The target is a bacterial protein containing a rubrerythrin diiron-binding domain. The site considered here is a mostly helical surface in the C-terminal part of its chain, where charged and hydrophobic side chains lie close together.

Target sequence: MTRGGHMRKPGLAGGKKSPASALERALRFEREGMRFFTAAAAKSMDPFARQVFSLLAKMETKHMEDIKAIARKLEEEGKFPKVASAPHDARMRLFRREHTRIRKEKVISGEAADGMRKALAFEAMGREMYARMSKNATNPQEKRFFKLLAGEEDTHFGIIYEYLDFLESQGLRMQDG

The starting design is a minibinder of 63 residues: LTKRERLRLIFIELMRPFGIDPRSRKFDILFGVFLSKIENGLTVEEAKATMRRVVIRHGLADN

Backbone model:
Amino acid sequence: MTRGGHMRKPGLAGGKKSPASALERALRFEREGMRFFTAAAAKSMDPFARQVFSLLAKMETKHMEDIKAIARKLEEEGKFPKVASAPHDARMRLFRREHTRIRKEKVISGEAADGMRKALAFEAMGREMYARMSKNATNPQEKRFFKLLAGEEDTHFGIIYEYLDFLESQGLRMQDG
Amino acid sequence: LTKRERLRLIFIELMRPFGIDPRSRKFDILFGVFLSKIENGLTVEEAKATMRRVVIRHGLADN
């Protein structure tokens, strides 16, 4: 099914395929992620886990800002804007720096580990969602934007996975009981 | 068998082609993600498909 001014449309669909509809869905997803990571940071007794969750919340906030900026330009100009993106290597450098600090503290809780597993599931969901949005988009800039977001969700997954693997490699038992 | 135990057996078979040892930390982490996907409403088959993609995308296979 297609949306917009296509000359031959094989089917009819609701608003889920418009660029504005896709951006709204993306924004809701990112807002939920930001809320989840903010709450996880606030609950965390583990200082490193708190910083990781806070970092993830900031990354989701950045995604929300980017989505809003694109939505605004789309509304104002009637066309999906040219997508610019920057390399995201800084997030990996920050993760590596915090990972070194945690080795000195040996802090872990069962609650933090469970939170990380839920975060991994959330990031995997986002990756799948953005990949589908990229595939379904007809505008090349829209495809590029959602492909970049899918790649960032992959990066988030990797960060959380490395952290959780590190915590459990320390031979630490879950400390809930 | 409990539901969790049945799901664990399913996940062991899912991970076998990737060489991921059921006693490894990697398995435990990925199993937790699998369970969370089901808890969030995916069917077992949908969650299996997602976890295959996760293993491939992140180069997590051990074979």

Every structure and binding effect described here is computed, and none is measured.

## Round 1: L60V

The mutation L60V, in the loop after the binder's third helix, is expected to hurt. Valine is shorter than leucine and branches closer to the backbone. Neither this variant nor the starting design can be placed reliably on the target, so contacts cannot explain the loss. Leu60 stays.

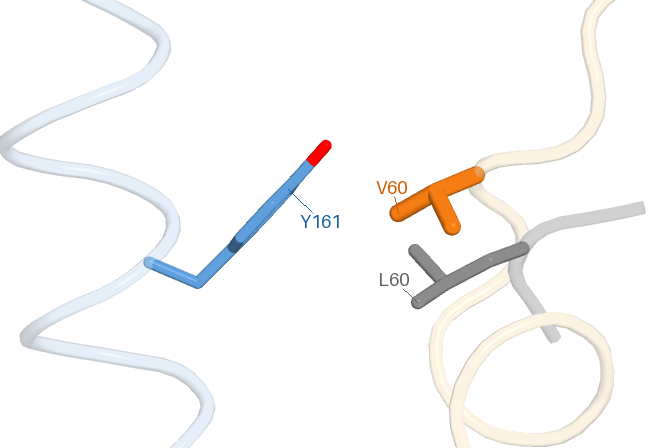
L60V is shown with target Tyr161, with the old side chain in gray, the new one in orange and the target residue in blue. Throughout, dashed lines are the polar contacts of just the one model drawn; the discussion ignores those that don't recur across predictions.

## Round 2: K26V, L30Y and R57T

Combining K26V and L30Y in helix 2 with R57T in helix 3 is computed to be unfavorable. Two long, positive side chains give way to short, branched ones, and a leucine becomes aromatic. The binding geometry remains uncertain, and no single mutation can be blamed. All three are discarded.

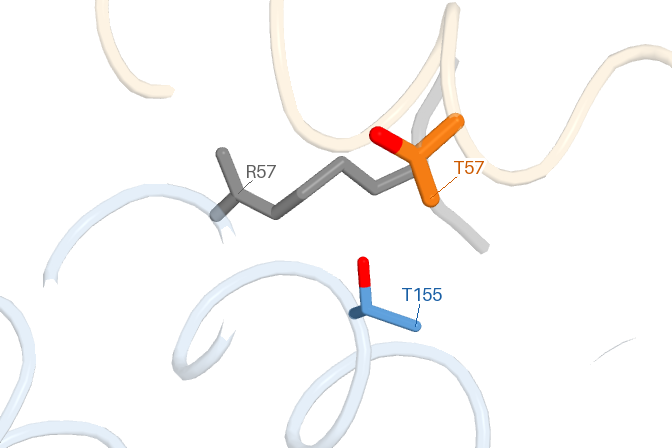
R57T appears with target Thr155, with the old binder superimposed on the new pose.

## Round 3: R53A

In helix 3, R53A is predicted to be harmless, though it brings no gain. Alanine removes the charge and most of the side chain, but with no dependable placement before or after, this says little about what the arginine touches. The starting design is kept.

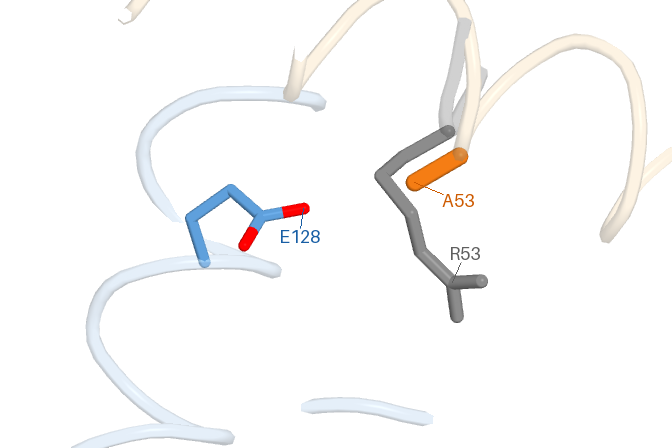
R53A is shown with target Glu128.

## Round 4: R25Y, I29L and H58I

With R25Y and I29L in helix 2 and H58I in helix 3, the modelled interaction gets weaker. The mutations remove a positive charge, reshape a hydrophobic side chain and replace a polar ring with a hydrocarbon. Neither complex is defined well enough to show which matters, and none is carried forward.

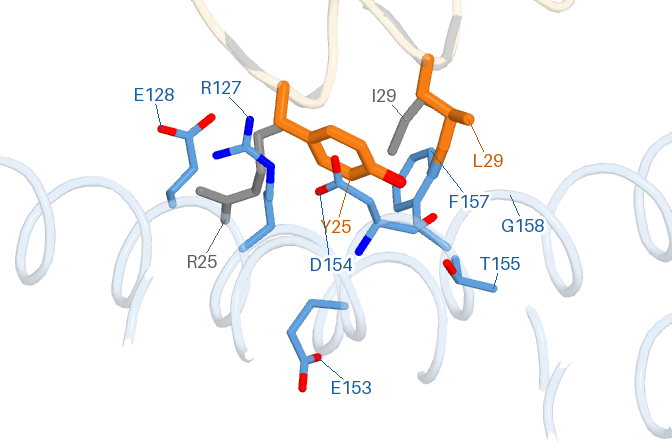
R25Y and I29L are drawn with target residues including Arg127, Glu128, Asp154 and Phe157, with the old binder overlaid on the new pose.

## Round 5: R16K, K48S and V54I

Making R16K in helix 1, together with K48S and V54I in helix 3, leaves predicted binding about the same. The first keeps a positive charge, the second removes one, and the third adds a little hydrophobic bulk. The binder still has no clear position on the target, and the starting design remains the best design so far.

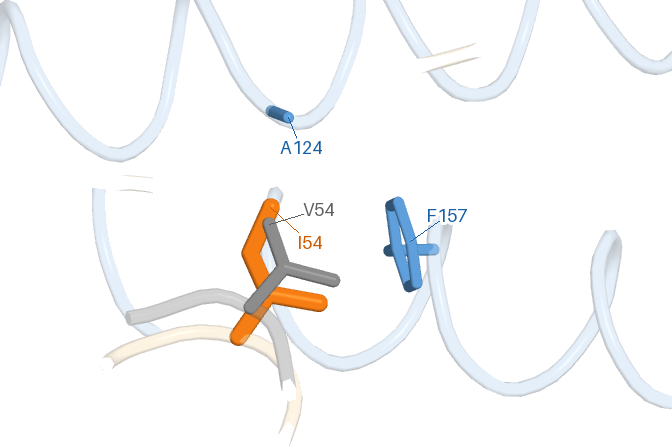
V54I is shown with target Ala124 and Phe157.

## Round 6: R53Q

R53Q is computed to be neutral. The new glutamine in helix 3 just grazes target Glu128, whereas the original arginine could not be placed reliably. Since alanine also makes little difference, the starting design appears not to depend on a charge here. Arg53 is retained.

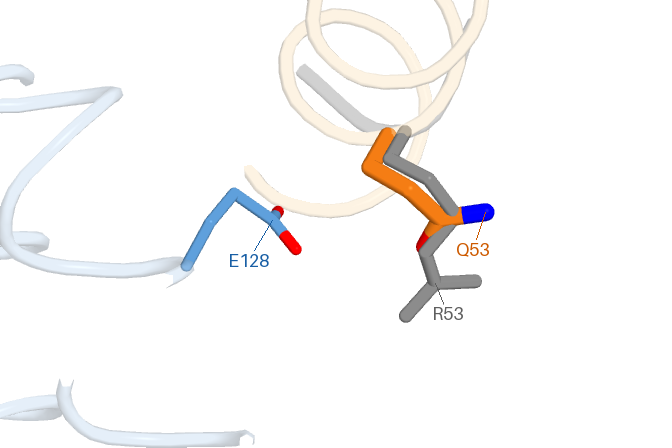
R53Q appears with target Glu128.

## Round 7: R25H, V33W and K37H

The variant carrying R25H, V33W and K37H, all in helix 2, is expected to be a weaker binder. Mostly uncharged histidines replace two positive residues, and a small valine becomes a bulky tryptophan. Lost charge or crowding could be responsible, but the structures are too uncertain to tell. The set is dropped.

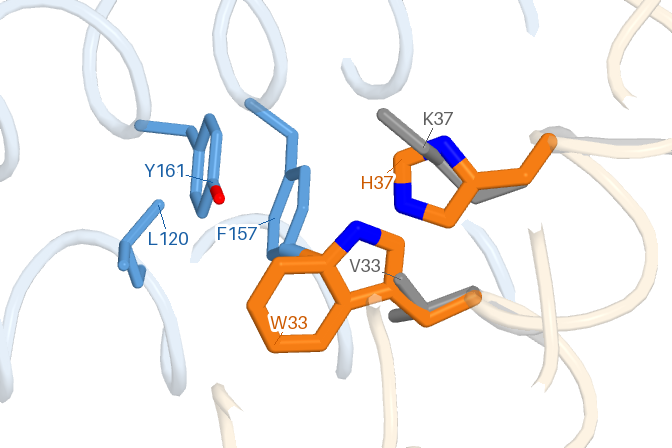
V33W and K37H are shown with target Leu120, Phe157 and Tyr161, with the old binder aligned to the new pose.

## Round 8: L30F

L30F, in helix 2, is predicted to be harmful. Both side chains are hydrophobic, so the larger, rigid ring may simply fit less well, although there are no trustworthy contacts to confirm this. The binder keeps Leu30.

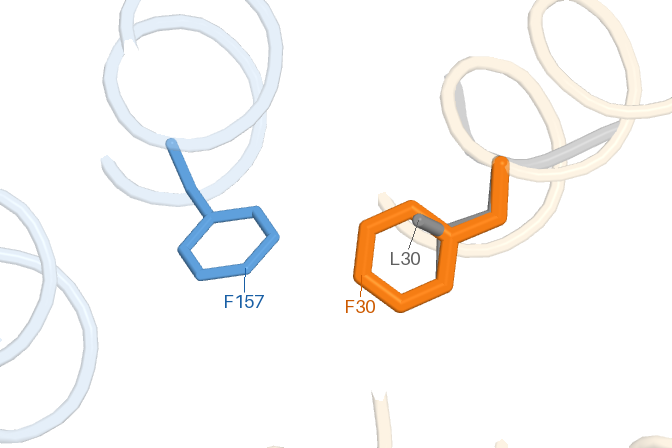
L30F is drawn with target Phe157, with the old binder superimposed on the new pose.

## Round 9: L9K

The modelled interaction is essentially unchanged by L9K in helix 1. Exchanging a hydrophobic side chain for a charged one leaves the binder's placement as unresolved as before. The starting design is still the best design so far.

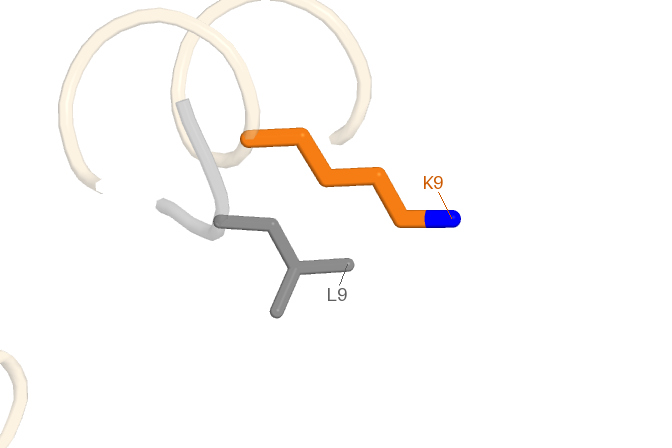
L9K is shown with no target residue near enough to be drawn.

## Round 10: T50I

T50I, in helix 3, is expected to help. The threonine version has no settled position on the target, whereas the new isoleucine rests against target Glu128. Glutamate is charged only at its tip, and the carbons beneath can support a hydrophobic neighbor, which may explain the gain. This variant becomes the best design so far.

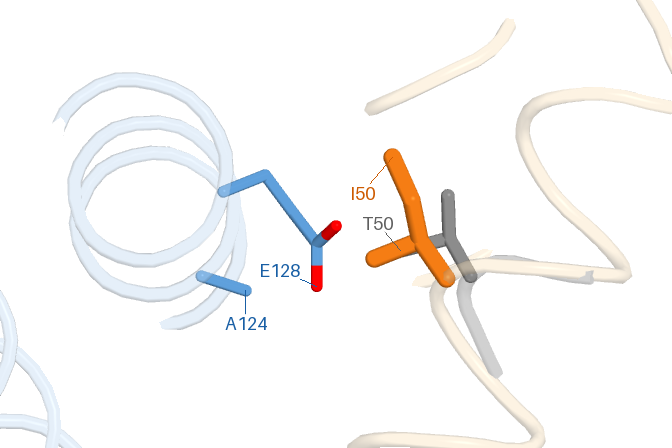
T50I is shown with target Ala124 and Glu128.

## Round 11: K26N, G32A and K37L

When K26N, G32A and K37L are added in helix 2, the modelled interaction gets much stronger. Binder Lys26 only brushes target Tyr161, while the shorter asparagine forms a hydrogen bond with it. Binder Gly32 scarcely reaches target Arg117, but alanine supplies a methyl group and packs against it. Alanine also generally favors a helix more than glycine does.

At binder position 37, lysine lies against target Ala121 and donates a hydrogen bond to its backbone. Leucine gives up that bond and contacts both Ala121 and Met125, a nonpolar patch that plausibly suits it better. Elsewhere, binder Leu30, Asn40 and Arg57 gain packing against target Tyr161, Met125 and Asp154, respectively. The benefit cannot be divided among the mutations, and all three are carried forward with T50I.

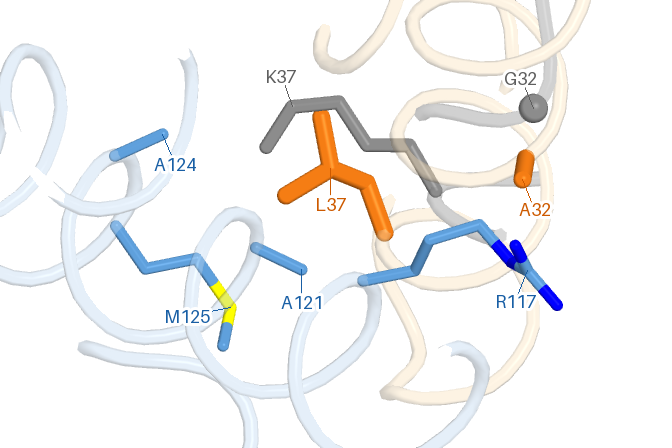
K37L and G32A appear with target Arg117, Ala121, Ala124 and Met125.

## Round 12: L37Y, L42Y and H58F

Together, L37Y in helix 2, L42Y in the following loop and H58F in helix 3 are computed to be highly unfavorable. Binder Leu37 covers target Ala121 and Met125, while tyrosine shifts to Ala124 and Met125 and hydrogen bonds to the latter's backbone. At binder position 42, tyrosine keeps leucine's contact with target Lys9 and adds Pro10 and Met125.

Binder His58 packs against target Asp154 and Phe157 and forms a hydrogen bond with the aspartate. Phenylalanine preserves the packing and reaches target Gly158, but its ring has no donor for that bond. Depriving a carboxylate of its polar partner may be costly, though either tyrosine could also contribute. Touching more residues does not guarantee better predicted binding, and the variant is rejected.

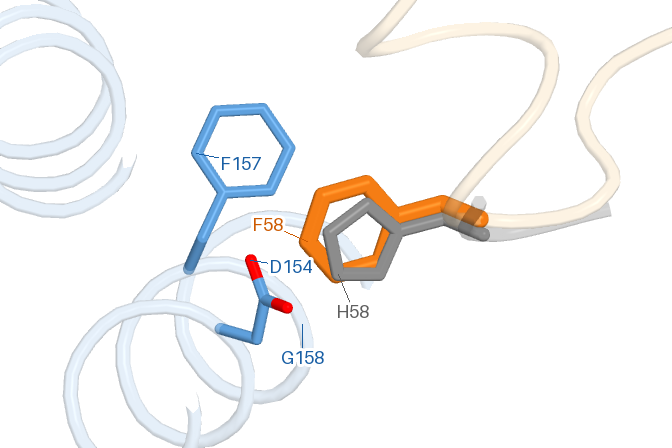
H58F is shown with target Asp154, Phe157 and Gly158.

## Round 13: L42Q, E46H and H58I

The loop mutation L42Q, combined with E46H and H58I in helix 3, is expected to give a far weaker binder. In the best design so far, binder Leu42 lies against target Lys9, binder Glu46 forms a salt bridge with that lysine, and binder His58 bonds to target Asp154. After the mutations, the binder can no longer be positioned reliably.

Isoleucine, like phenylalanine, cannot supply histidine's side-chain hydrogen bond. This fits a role for His58, but the lost contacts with Lys9 offer another explanation. The round 11 design stands.

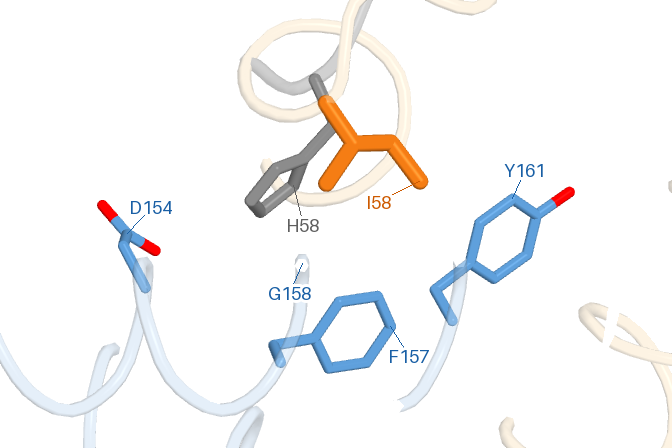
H58I is drawn with target Asp154, Phe157, Gly158 and Tyr161.

## Round 14: D28R, S36N and V54I

D28R and S36N in helix 2, with V54I in helix 3, are predicted to be helpful. Binder Asp28 has no lasting contact with the target, whereas the longer, oppositely charged arginine forms a salt bridge with target Glu168. Binder Ser36 only skims target Lys118 and Ala121, while asparagine settles against Lys118. At position 54, valine and isoleucine both meet target Phe157.

The new charge pair and closer packing are plausible sources of the gain, but no mutation is tested alone. V54I also belongs to the neutral set in round 5, in a different background. All three join the best design so far.

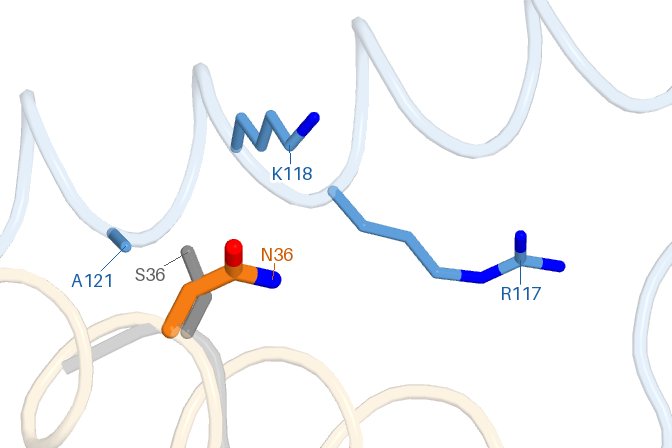
S36N appears with target Arg117, Lys118 and Ala121.

## Round 15: R25K

In helix 2, R25K is expected to neither help nor hurt. Lysine preserves arginine's salt bridge with target Asp165 and its packing against Glu168. The contact with target Ser169 disappears, as does that between binder Ile29 and target Glu168. These lost contacts therefore seem dispensable, at least while the charge pair survives. With no predicted gain, Arg25 stays.

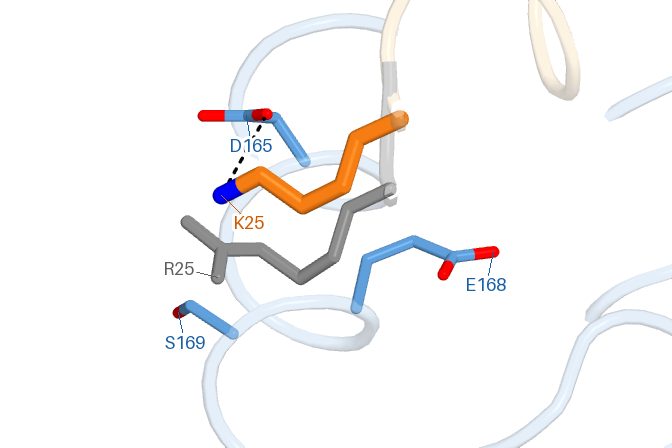
R25K is shown with target Asp165, Glu168 and Ser169.

## Round 16: R8T, R28N and L42Y

The combination of R8T in helix 1, R28N in helix 2 and L42Y in the loop is computed to make little difference. Binder position 8 has no persistent target contact in either form. Asn28 replaces the salt bridge to target Glu168 with a hydrogen bond. Binder Leu42, which now rests on target Met125, becomes a tyrosine that also reaches target Lys9 and Pro10.

Elsewhere, binder Asn36 gains contact with target Ala121 as binder Leu37 loses it, and binder Asn40 bonds to the backbone of target Met7. Gains and losses may offset each other. The result also suggests that L42Y alone need not account for the large loss in round 12. These mutations are not adopted.

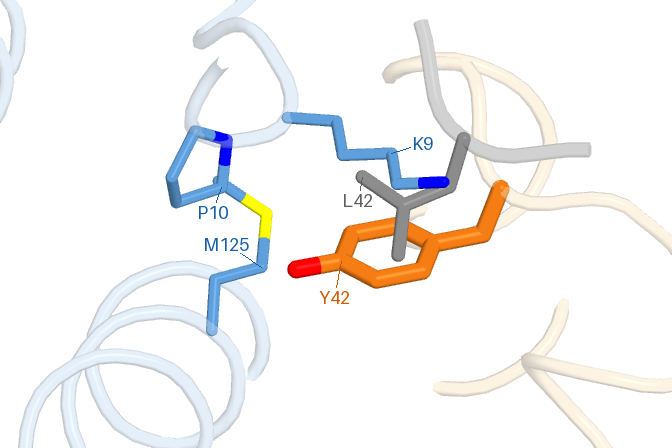
L42Y is drawn with target Lys9, Pro10 and Met125.

## The resulting design

The best design overall comes from round 14 and carries K26N, D28R, G32A, S36N, K37L, T50I and V54I. Its interface is confidently modelled, and it is expected to be a much stronger binder than the starting design.

Final sequence: LTKRERLRLIFIELMRPFGIDPRSRNFRILFAVFLNLIENGLTVEEAKAIMRRIVIRHGLADN

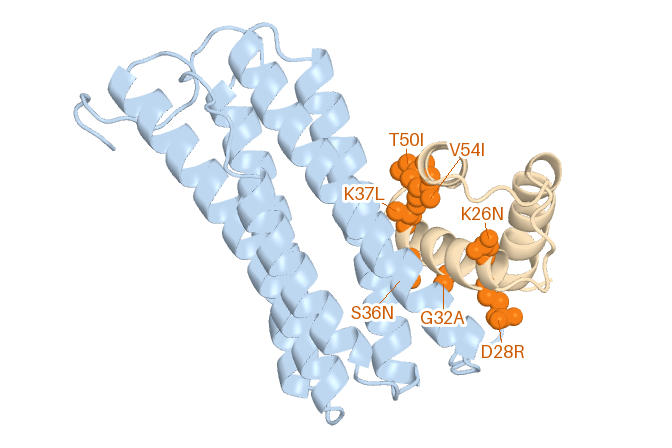
The whole final complex has the target in pale blue and the binder in pale orange, with side chains that differ from the start as orange spheres.

## What the target wants from a binder

The predictions favor an interface carried by binder helices 2 and 3, with aliphatic side chains doing much of the packing. Binder Ile29, Leu30 and the loop residue Leu60 gather around target Tyr161, while binder Val33 and Leu37 cover the target patch of Leu120, Ala121 and Met125. Binder Ala32, Ile50 and Ile54 meet target Arg117, Glu128 and Phe157, respectively.

Around this packing, the predictions favor polar partners for the target's acidic residues. Binder position 25 accepts arginine or lysine opposite Asp165, and position 28 suits arginine, or perhaps a neutral donor, opposite Glu168. Binder Arg53 and Arg57 pair with Glu128, although both lie near the positive target Arg127, and Arg57 and His58 engage Asp154. Asparagines at binder positions 26 and 36 fit against target Tyr161 and Lys118.

The predictions argue against adding aromatic bulk at binder positions 30, 33 and 37, shortening Leu60, or making His58 nonpolar. Only L30F and L60V are tested alone, both before the binder has a clear placement, so these cautions are tentative. On balance, the models favor moderately sized hydrophobic side chains for packing, with a charged or hydrogen-bonding partner kept for each acidic group the binder covers.